The binder covered a surface made largely of loops on an NAD(P)-binding domain protein from Sordariomycetes. This surface included a pair of neighbouring arginines, a glycine-rich stretch leading into two aspartates, and a long loop bearing a leucine and several prolines. All structures and binding outcomes described here were predicted by computer, and none was measured.

The target sequence was: MAAKAIPVIVCGRRETIGESVAAGLKPEYELVHFVKTPEAGVKDLPLVLKGIPPETAASGVGTGNIADGAKAVILGGGYDDNDYEVMRKAVDAAALERRPVWLRNDLSVAMPPPGPEYGKAVVVRVKNLLSKLKKENSLDAAGSNMYWF

The starting design, a minibinder of 92 residues, was: KNLKELEEKYGGKLGDADAYFAYYYLLNHYKAYERLAKEGASKEKLEKMAEMTKGEFEYFIEREEDEELKKDLKDLFKEFLKLVEKVEKALN

Predicted structure:
């Protein structure tokens, strides 16, 4: 039987970029839920990470296969420190048994112009970091660390 | 508009953020530069970040078709340039 894709959540602001990222994360990673705003993240991440349906209407981007929660919450470039902090606090308060790692976009890294190549570059950076964390067993660690991709 | 007025207008409560992606993306670049400066990043790193961020602002402003958003992005850009000038002066 083929290895099961690792479930991840992406927090972005544009569904079209989210669709490109979801496609590019395959086959190793499954984008199970897509968060469109920090407010939705605060409300829904505690639920989705427990495998409970979100309260906010789902976008068409995520697969919805949330039964096993997610190993990572990935924040796009439209999520700043405050956005991360409010969502992180909401998730920490949920006292999850399976705590995700948090990946944040390092905006000091040079990127191609926004468009098709931008999404591909994001995927490469995310996959590189996730591969490293998987090799280090950091995706299964008890701690819920934050990393820059 | 100054940064306070921009944050009051756009402050994360605009529901569906798809139309306002450029604002949130550029604001995050502003905040990332500010954070790097506060953390004591090297002069070289701060200058490189400033150059890249100026390019991002110019890219989005030039292509923005909504005149109200375009004006607000220009205002945010002015705020960013003021921050850069302050930081670079402090480095010298």
């Amino acid at each position: 039987m083929a290895a099961k894709a690792i479930p991840v959540i992406v927090c972005g602001r544009r569904e079209t970029i989210g669709e490109s990222v979801a496609a590019g994360l395959k086959p190793e990673y499954e984008l199970v839920h897509f968060v469109k705003t920090p407010e939705a993240g605060v409300k829904d991440l505690p639920l989705v990470l427990k495998g409970i349906p979100p309260e906010t209407a789902a976008s068409g981007v995520g697969t919805g296969n949330i039964a096993d929660g997610a190993k990572a919450v990935i924040l796009g470039g439209g999520y700043d420190d405050n956005d991360y902090e409010v969502m992180r606090k909401a998730v920490d308060a949920a006292a999850l048994e399976r705590r995700p790692v948090w990946l944040r976009n390092d905006l000091s890294v040079a990127m191609p112009p926004p468009g098709p190549e931008y999404g591909k570059a994001v995927v490469v950076r995310v996959k590189n970091l996730l591969s490293k964390l998987k090799k280090e067993n950091s995706l299964d660690a008890a701690g819920s660390n934050m990393y820059w991709f | 508009k100054n940064l306070k007025e921009l944050e009051e207008k756009y402050g994360g409560k605009l529901g569906d953020a798809d139309a306002y992606f450029a604002y949130y993306y550029l604001l995050n670049h502003y905040k990332a530069y500010e954070r790097l400066a506060k953390e004591g990043a090297s002069k070289e790193k701060l200058e490189k970040m400033a150059e890249m961020t100026k390019g991002e602002f110019e890219y989005f402003i030039e292509r923005e078709e909504d005149e109200e958003l375009k004006k607000d992005l220009k205002d945010l850009f002015k705020e960013f340039l003021k921050l850069v000038e302050k930081v670079e002066k402090a480095l010298n």

In the starting model, binder residues Ala17, Asp18, Phe21 and Tyr24 lay against the target's Arg13 and Arg14. The binder's second helix continued across target Gly77, Asp80, Asp81 and Leu107, while its third helix followed the target loop from Leu107 to Pro114. Each candidate carried one or two swaps and was compared with the incumbent, the best design up to that point, from which it was made.

## Candidate 1: positions 21 and 45

Phe21→Ser and Lys45→Thr in the binder produced looser predicted binding than the incumbent showed. Phe21 had rested against target Arg14, whereas the serine touched both Arg13 and Arg14 and formed a hydrogen bond to the latter. Lys45 had only grazed target Ser108, and the threonine found no lasting partner. Elsewhere, binder Glu56 gained contact with target Pro114, but binder Arg35 lost target Trp148, and binder Asp18 drew near the like charge of target Glu15. The new hydrogen bond may have been poor compensation for a broad aromatic face, although neither swap was tested alone.

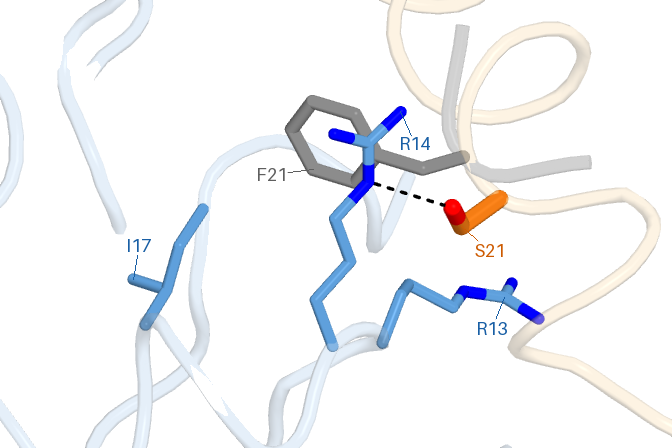
Phe21→Ser near target Arg13, Arg14 and Ile17, with the old side chain in gray, the new one in orange and target residues in blue. Here and below, any dashes link polar atoms that lie close in one sampled model; the text counts only contacts that most of the models share.

## Candidate 2: positions 24 and 29

With Tyr24→Phe and His29→Lys installed, the binder was predicted to be about equivalent, and the incumbent was kept. Phenylalanine lay against target Arg13 as tyrosine had, suggesting that the hydroxyl contributed little. Lysine preserved the histidine's contact with target Leu107 and added a hydrogen bond to its backbone. Any benefit may have been offset by lost packing between binder Lys31 and target Asp80, and between binder Arg35 and target Trp148.

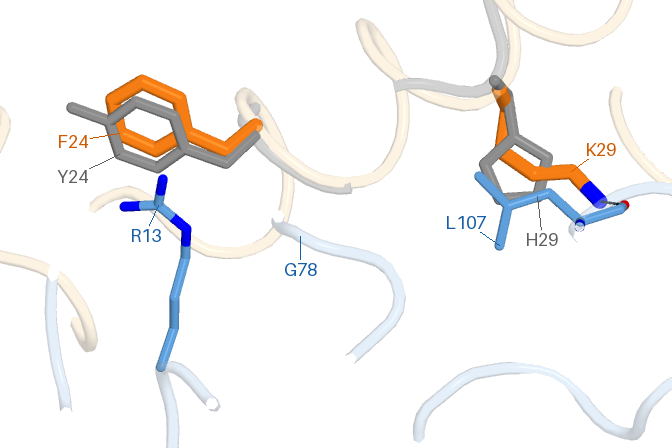
Tyr24→Phe and His29→Lys with target Arg13, Gly78 and Leu107.

## Candidate 3: positions 52 and 56

With Met52→Val and Glu56→Leu, predicted binding went down. Met52 had reached target Ser108 and Ala110, and Glu56 had brushed target Pro114, but neither replacement held a steady contact. The likeliest explanation was that short, branched valine could not span the distance covered by methionine, though the second swap may have shared in the loss.

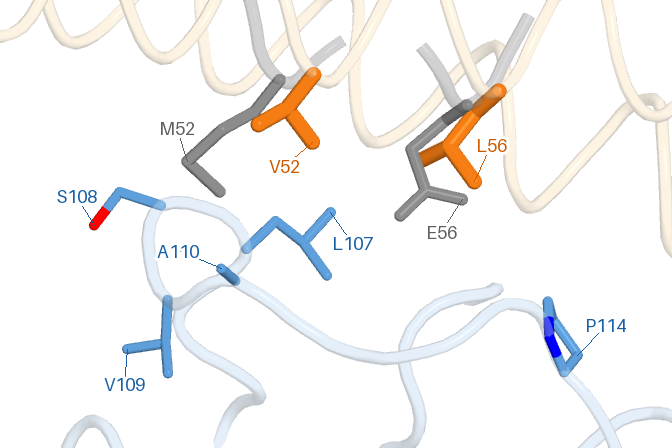
Met52→Val and Glu56→Leu beside target Leu107 to Ala110 and Pro114.

## Candidate 4: position 17

Ala17→Ile left computed affinity greatly diminished relative to the incumbent. The alanine sat in a binder loop against target Arg13. The variant could not be placed reliably on the target, so its contacts were unknown. A branched side chain may have been too bulky for a space that accommodated a methyl group.

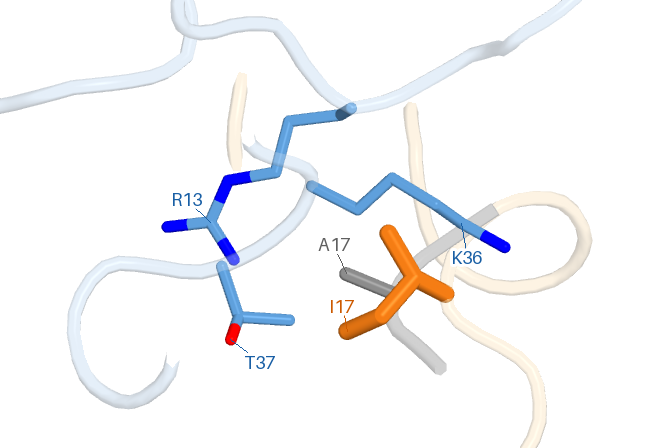
Ala17→Ile near target Arg13, Lys36 and Thr37.

## Candidate 5: positions 24 and 59

For Tyr24→Asn with Tyr59→Glu, the prediction pointed to a large loss of affinity. Tyr24 had leaned on target Arg13, while Tyr59 had covered target Pro113 and Pro114 and formed a hydrogen bond to the Pro114 backbone. No dependable complex emerged after the swaps. Aromatic rings stack well against both arginine and proline, so exchanging two for smaller polar groups plausibly weakened both patches, in unknown proportions.

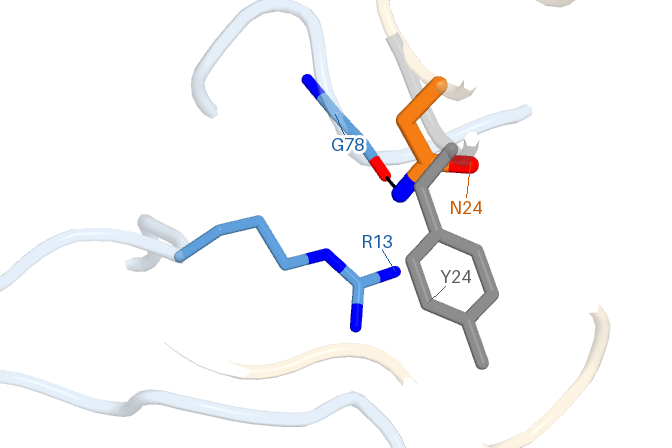
Tyr24→Asn beside target Arg13 and Gly78.

## Candidate 6: position 60

Compared with the incumbent, Phe60→Trp gave looser modelled binding. Both rings, projecting from the binder's third helix, lay against target Pro114, so the contacts did not explain the difference. The larger indole may simply have fitted less comfortably.

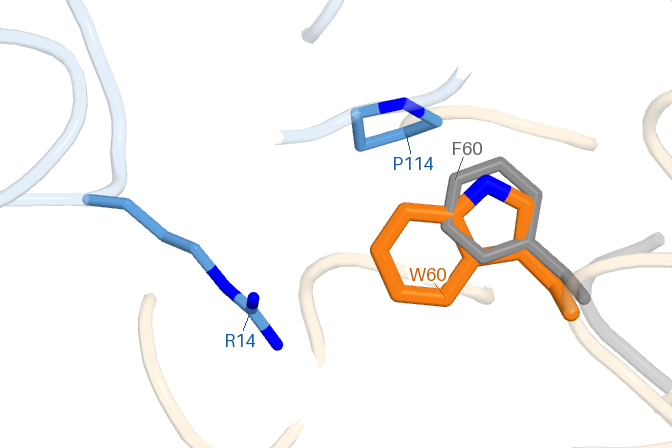
Phe60→Trp with target Arg14 and Pro114.

## Candidate 7: position 60 again

Carrying Phe60→Gly, the design was predicted to be a far inferior binder. The ring that had met target Pro114 was gone, and the bound arrangement became uncertain. Glycine offers no side chain for packing and tends to destabilise helices, and either effect could have contributed. Together with the tryptophan result, this suggested that the site suited a ring about the size of phenylalanine's.

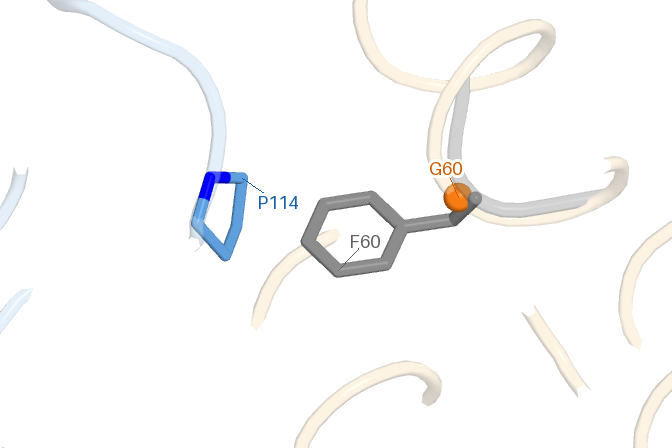
Phe60→Gly opposite target Pro114.

## Candidate 8: positions 28 and 59

After Asn28→Phe and Tyr59→Val, expected binding fell sharply. Asn28, on the binder's second helix, had formed hydrogen bonds to the backbone of target Gly77 and Tyr79 and touched target Asp80 and Leu107. The variant yielded no trustworthy interface. A phenyl ring may have crowded the target backbone, and valine could hardly have reproduced Tyr59's reach to the target prolines, but the two effects could not be separated.

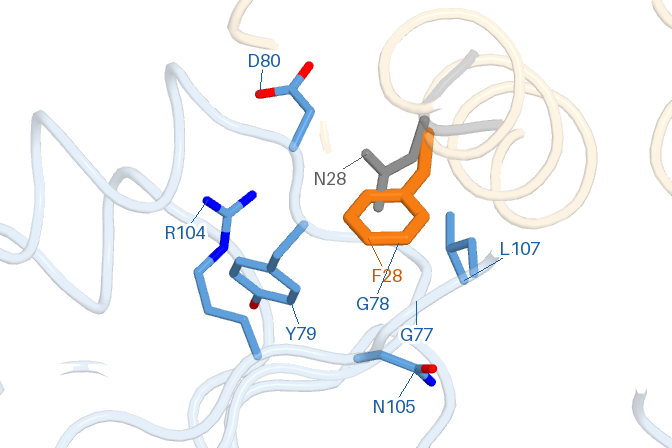
Asn28→Phe, laid onto the earlier design's pose, among target residues including Gly77, Tyr79, Asp80 and Leu107.

## Candidate 9: position 21

Phe21→His left predicted affinity far below the incumbent's. Phenylalanine had offered a nonpolar face to target Arg14, and with histidine no binding mode could be assigned with confidence. Both polar replacements at this position had now appeared in poorer designs, consistent with a preference for a hydrophobic ring. The contacts did not show why histidine fared worse than the serine-containing candidate.

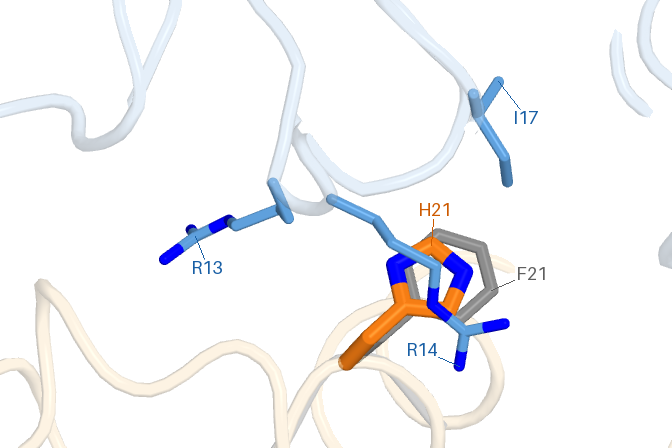
Phe21→His near target Arg13, Arg14 and Ile17.

## Candidate 10: positions 24 and 49

The computed outcome of Tyr24→Trp with Met49→Ser was a large loss of affinity. Tyr24 had adjoined target Arg13, and Met49 had lain across target Leu107 and Ser108. The new complex was too uncertain to interpret. Tryptophan may have been too large, serine may have left the target leucine without a hydrophobic partner, or both may have mattered.

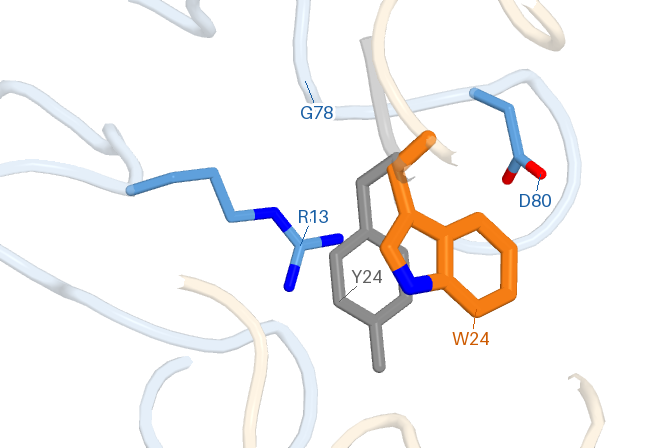
Tyr24→Trp with target Arg13, Gly78 and Asp80.

## Candidate 11: positions 18 and 31

Asp18→Glu and Lys31→Tyr produced tighter predicted binding, and both swaps passed into a new incumbent. In the binder loop, Asp18 had touched only target Arg14. Glutamate, longer by one methylene, kept that contact, reached target Lys36 to form a salt bridge, and made a hydrogen bond to the backbone of target Glu15, despite approaching that residue's negative charge. Tyr31, by contrast, gave up lysine's salt bridge to target Asp80 and scarcely met that residue. The contacts suggested Glu18 as the source of the gain, but no variant isolated it.

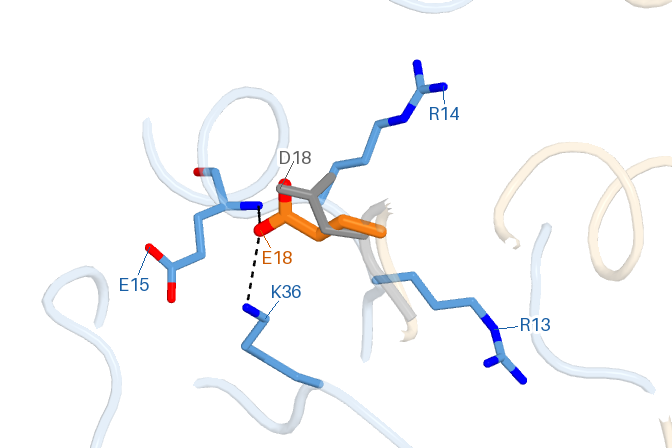
Asp18→Glu among target Arg13, Arg14, Glu15 and Lys36.

## Candidate 12: positions 17 and 60

With Ala17→Leu and Phe60→Ile in place, the binder was modelled as far inferior to the new incumbent. The original residues had met target Arg13 and Pro114 respectively, and the variant had no well-defined placement. Enlarging residue 17 and replacing Phe60 had each been unfavourable alone, so either swap could have been responsible.

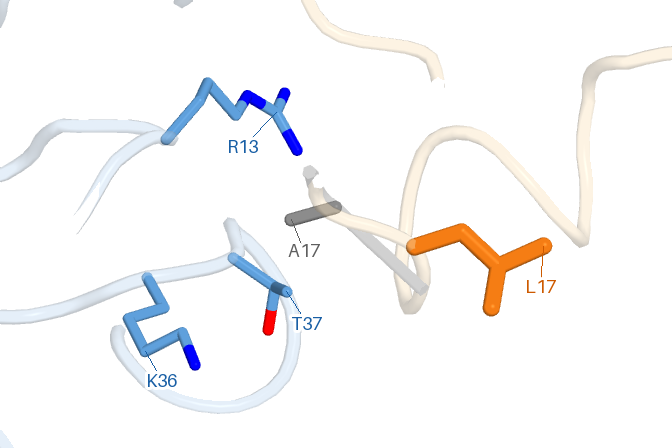
Ala17→Leu near target Arg13, Lys36 and Thr37.

## Candidate 13: positions 27 and 28

With Leu27→Asn and Asn28→Ala, predicted binding went up, and this candidate became the incumbent. Leu27 had made only glancing contact with target Asp80, whereas Asn27 formed a hydrogen bond to it. Ala28 stayed against Asp80 but surrendered the backbone hydrogen bonds to target Gly77 and Tyr79 and the contact with target Leu107. Binder Ala17 also lost touch with target Arg13.

An amide suits an aspartate better than leucine does, and the old hydrogen bonds may have done little more than repay the cost of shedding water. A preference for a small residue at position 28 would also fit the earlier phenylalanine result, although both observations came from paired swaps.

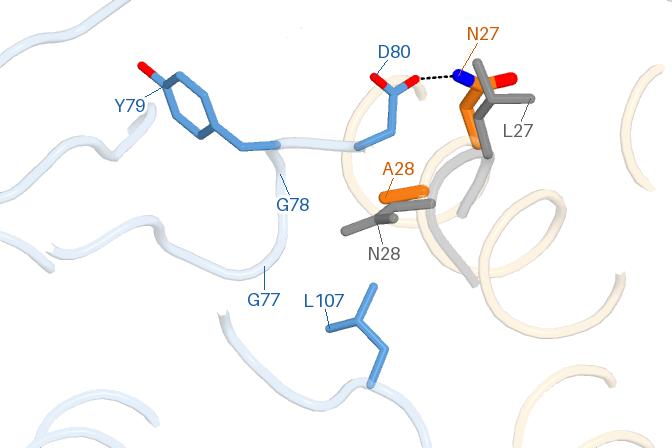
Leu27→Asn and Asn28→Ala beside target Gly77 to Asp80 and Leu107.

## Candidate 14: positions 18 and 32

Under Glu18→Asn and Ala32→Gly, modelled affinity was much diminished. The shorter, neutral asparagine lost the salt bridge to target Lys36 and the hydrogen bond to target Glu15, and merely skimmed target residues 13 to 15. Glycine lost alanine's contact with target Leu107 and may have loosened the binder's second helix. The result agreed with a useful role for Glu18 without establishing it.

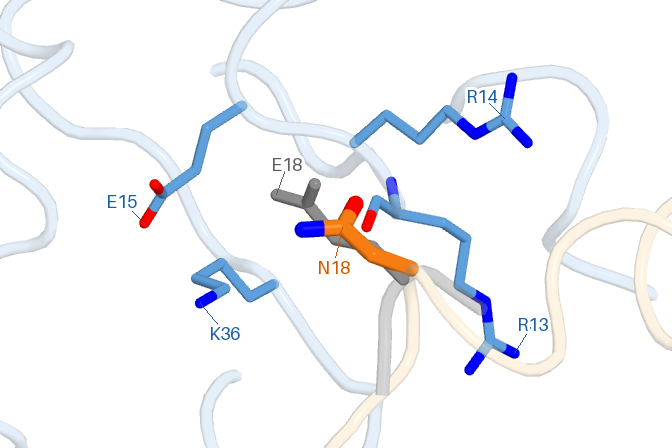
Glu18→Asn among target Arg13, Arg14, Glu15 and Lys36.

## Candidate 15: position 14

For Leu14→Ser, the prediction indicated a gain in affinity, and the swap was kept. The leucine, in the binder loop, had no persistent contact with the target, whereas serine settled against target Thr37 and Glu39. Binder Ala17 also regained target Arg13, and binder Glu18 again packed against target Lys36. A small polar residue may have suited these polar neighbours and allowed the loop to sit closer.

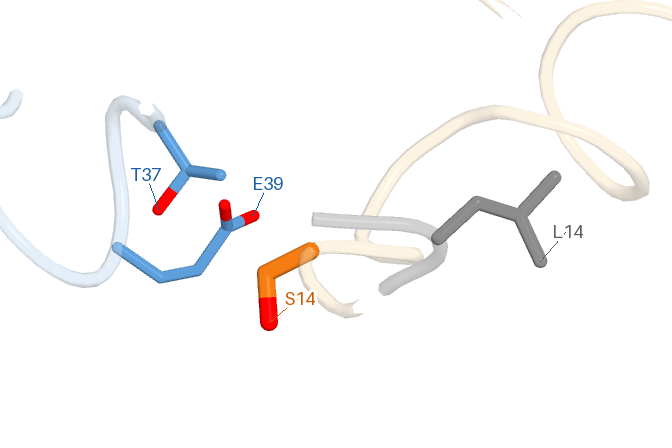
Leu14→Ser beside target Thr37 and Glu39.

## The resulting design and the target's preferences

Candidate 15 was the best design overall, with a confidently modelled interface and far better predicted binding than the start. It carried Leu14→Ser, Asp18→Glu, Leu27→Asn, Asn28→Ala and Lys31→Tyr.

Its sequence was: KNLKELEEKYGGKSGDAEAYFAYYYLNAHYYAYERLAKEGASKEKLEKMAEMTKGEFEYFIEREEDEELKKDLKDLFKEFLKLVEKVEKALN

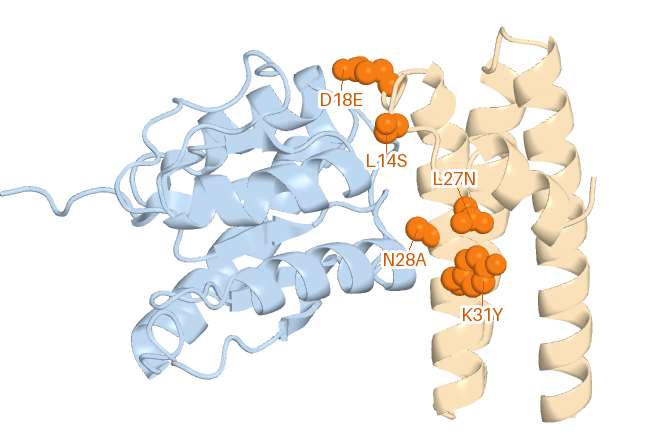
The whole final complex, with the target in pale blue, the binder in pale orange and side chains that differ from the start as orange spheres.

In the binder loop, the predictions favoured a small polar residue at position 14 beside target Thr37 and Glu39, alanine at 17 against target Arg13, and an acid at 18 long enough to reach target Lys36. They favoured phenylalanine at binder positions 21 and 60, against the target's arginine pair and Pro114 respectively. Single swaps supported the preferences at 14, 17, 21 and 60, while the others rested on paired swaps and were less certain.

On that weaker evidence, the better designs presented a hydrogen-bonding amide at 27 and a small residue at 28 to target Asp80. They also kept a six-membered aromatic ring at 24, tyrosine at 59, and Ala32, Met49 and Met52 along the target loop from Leu107 to Ala110. The predictions argued against bulk at binder position 17 and perhaps 28, polar residues at 21, an oversized or missing ring at 60, glycine in the contacting helices, and shorter replacements for the two methionines.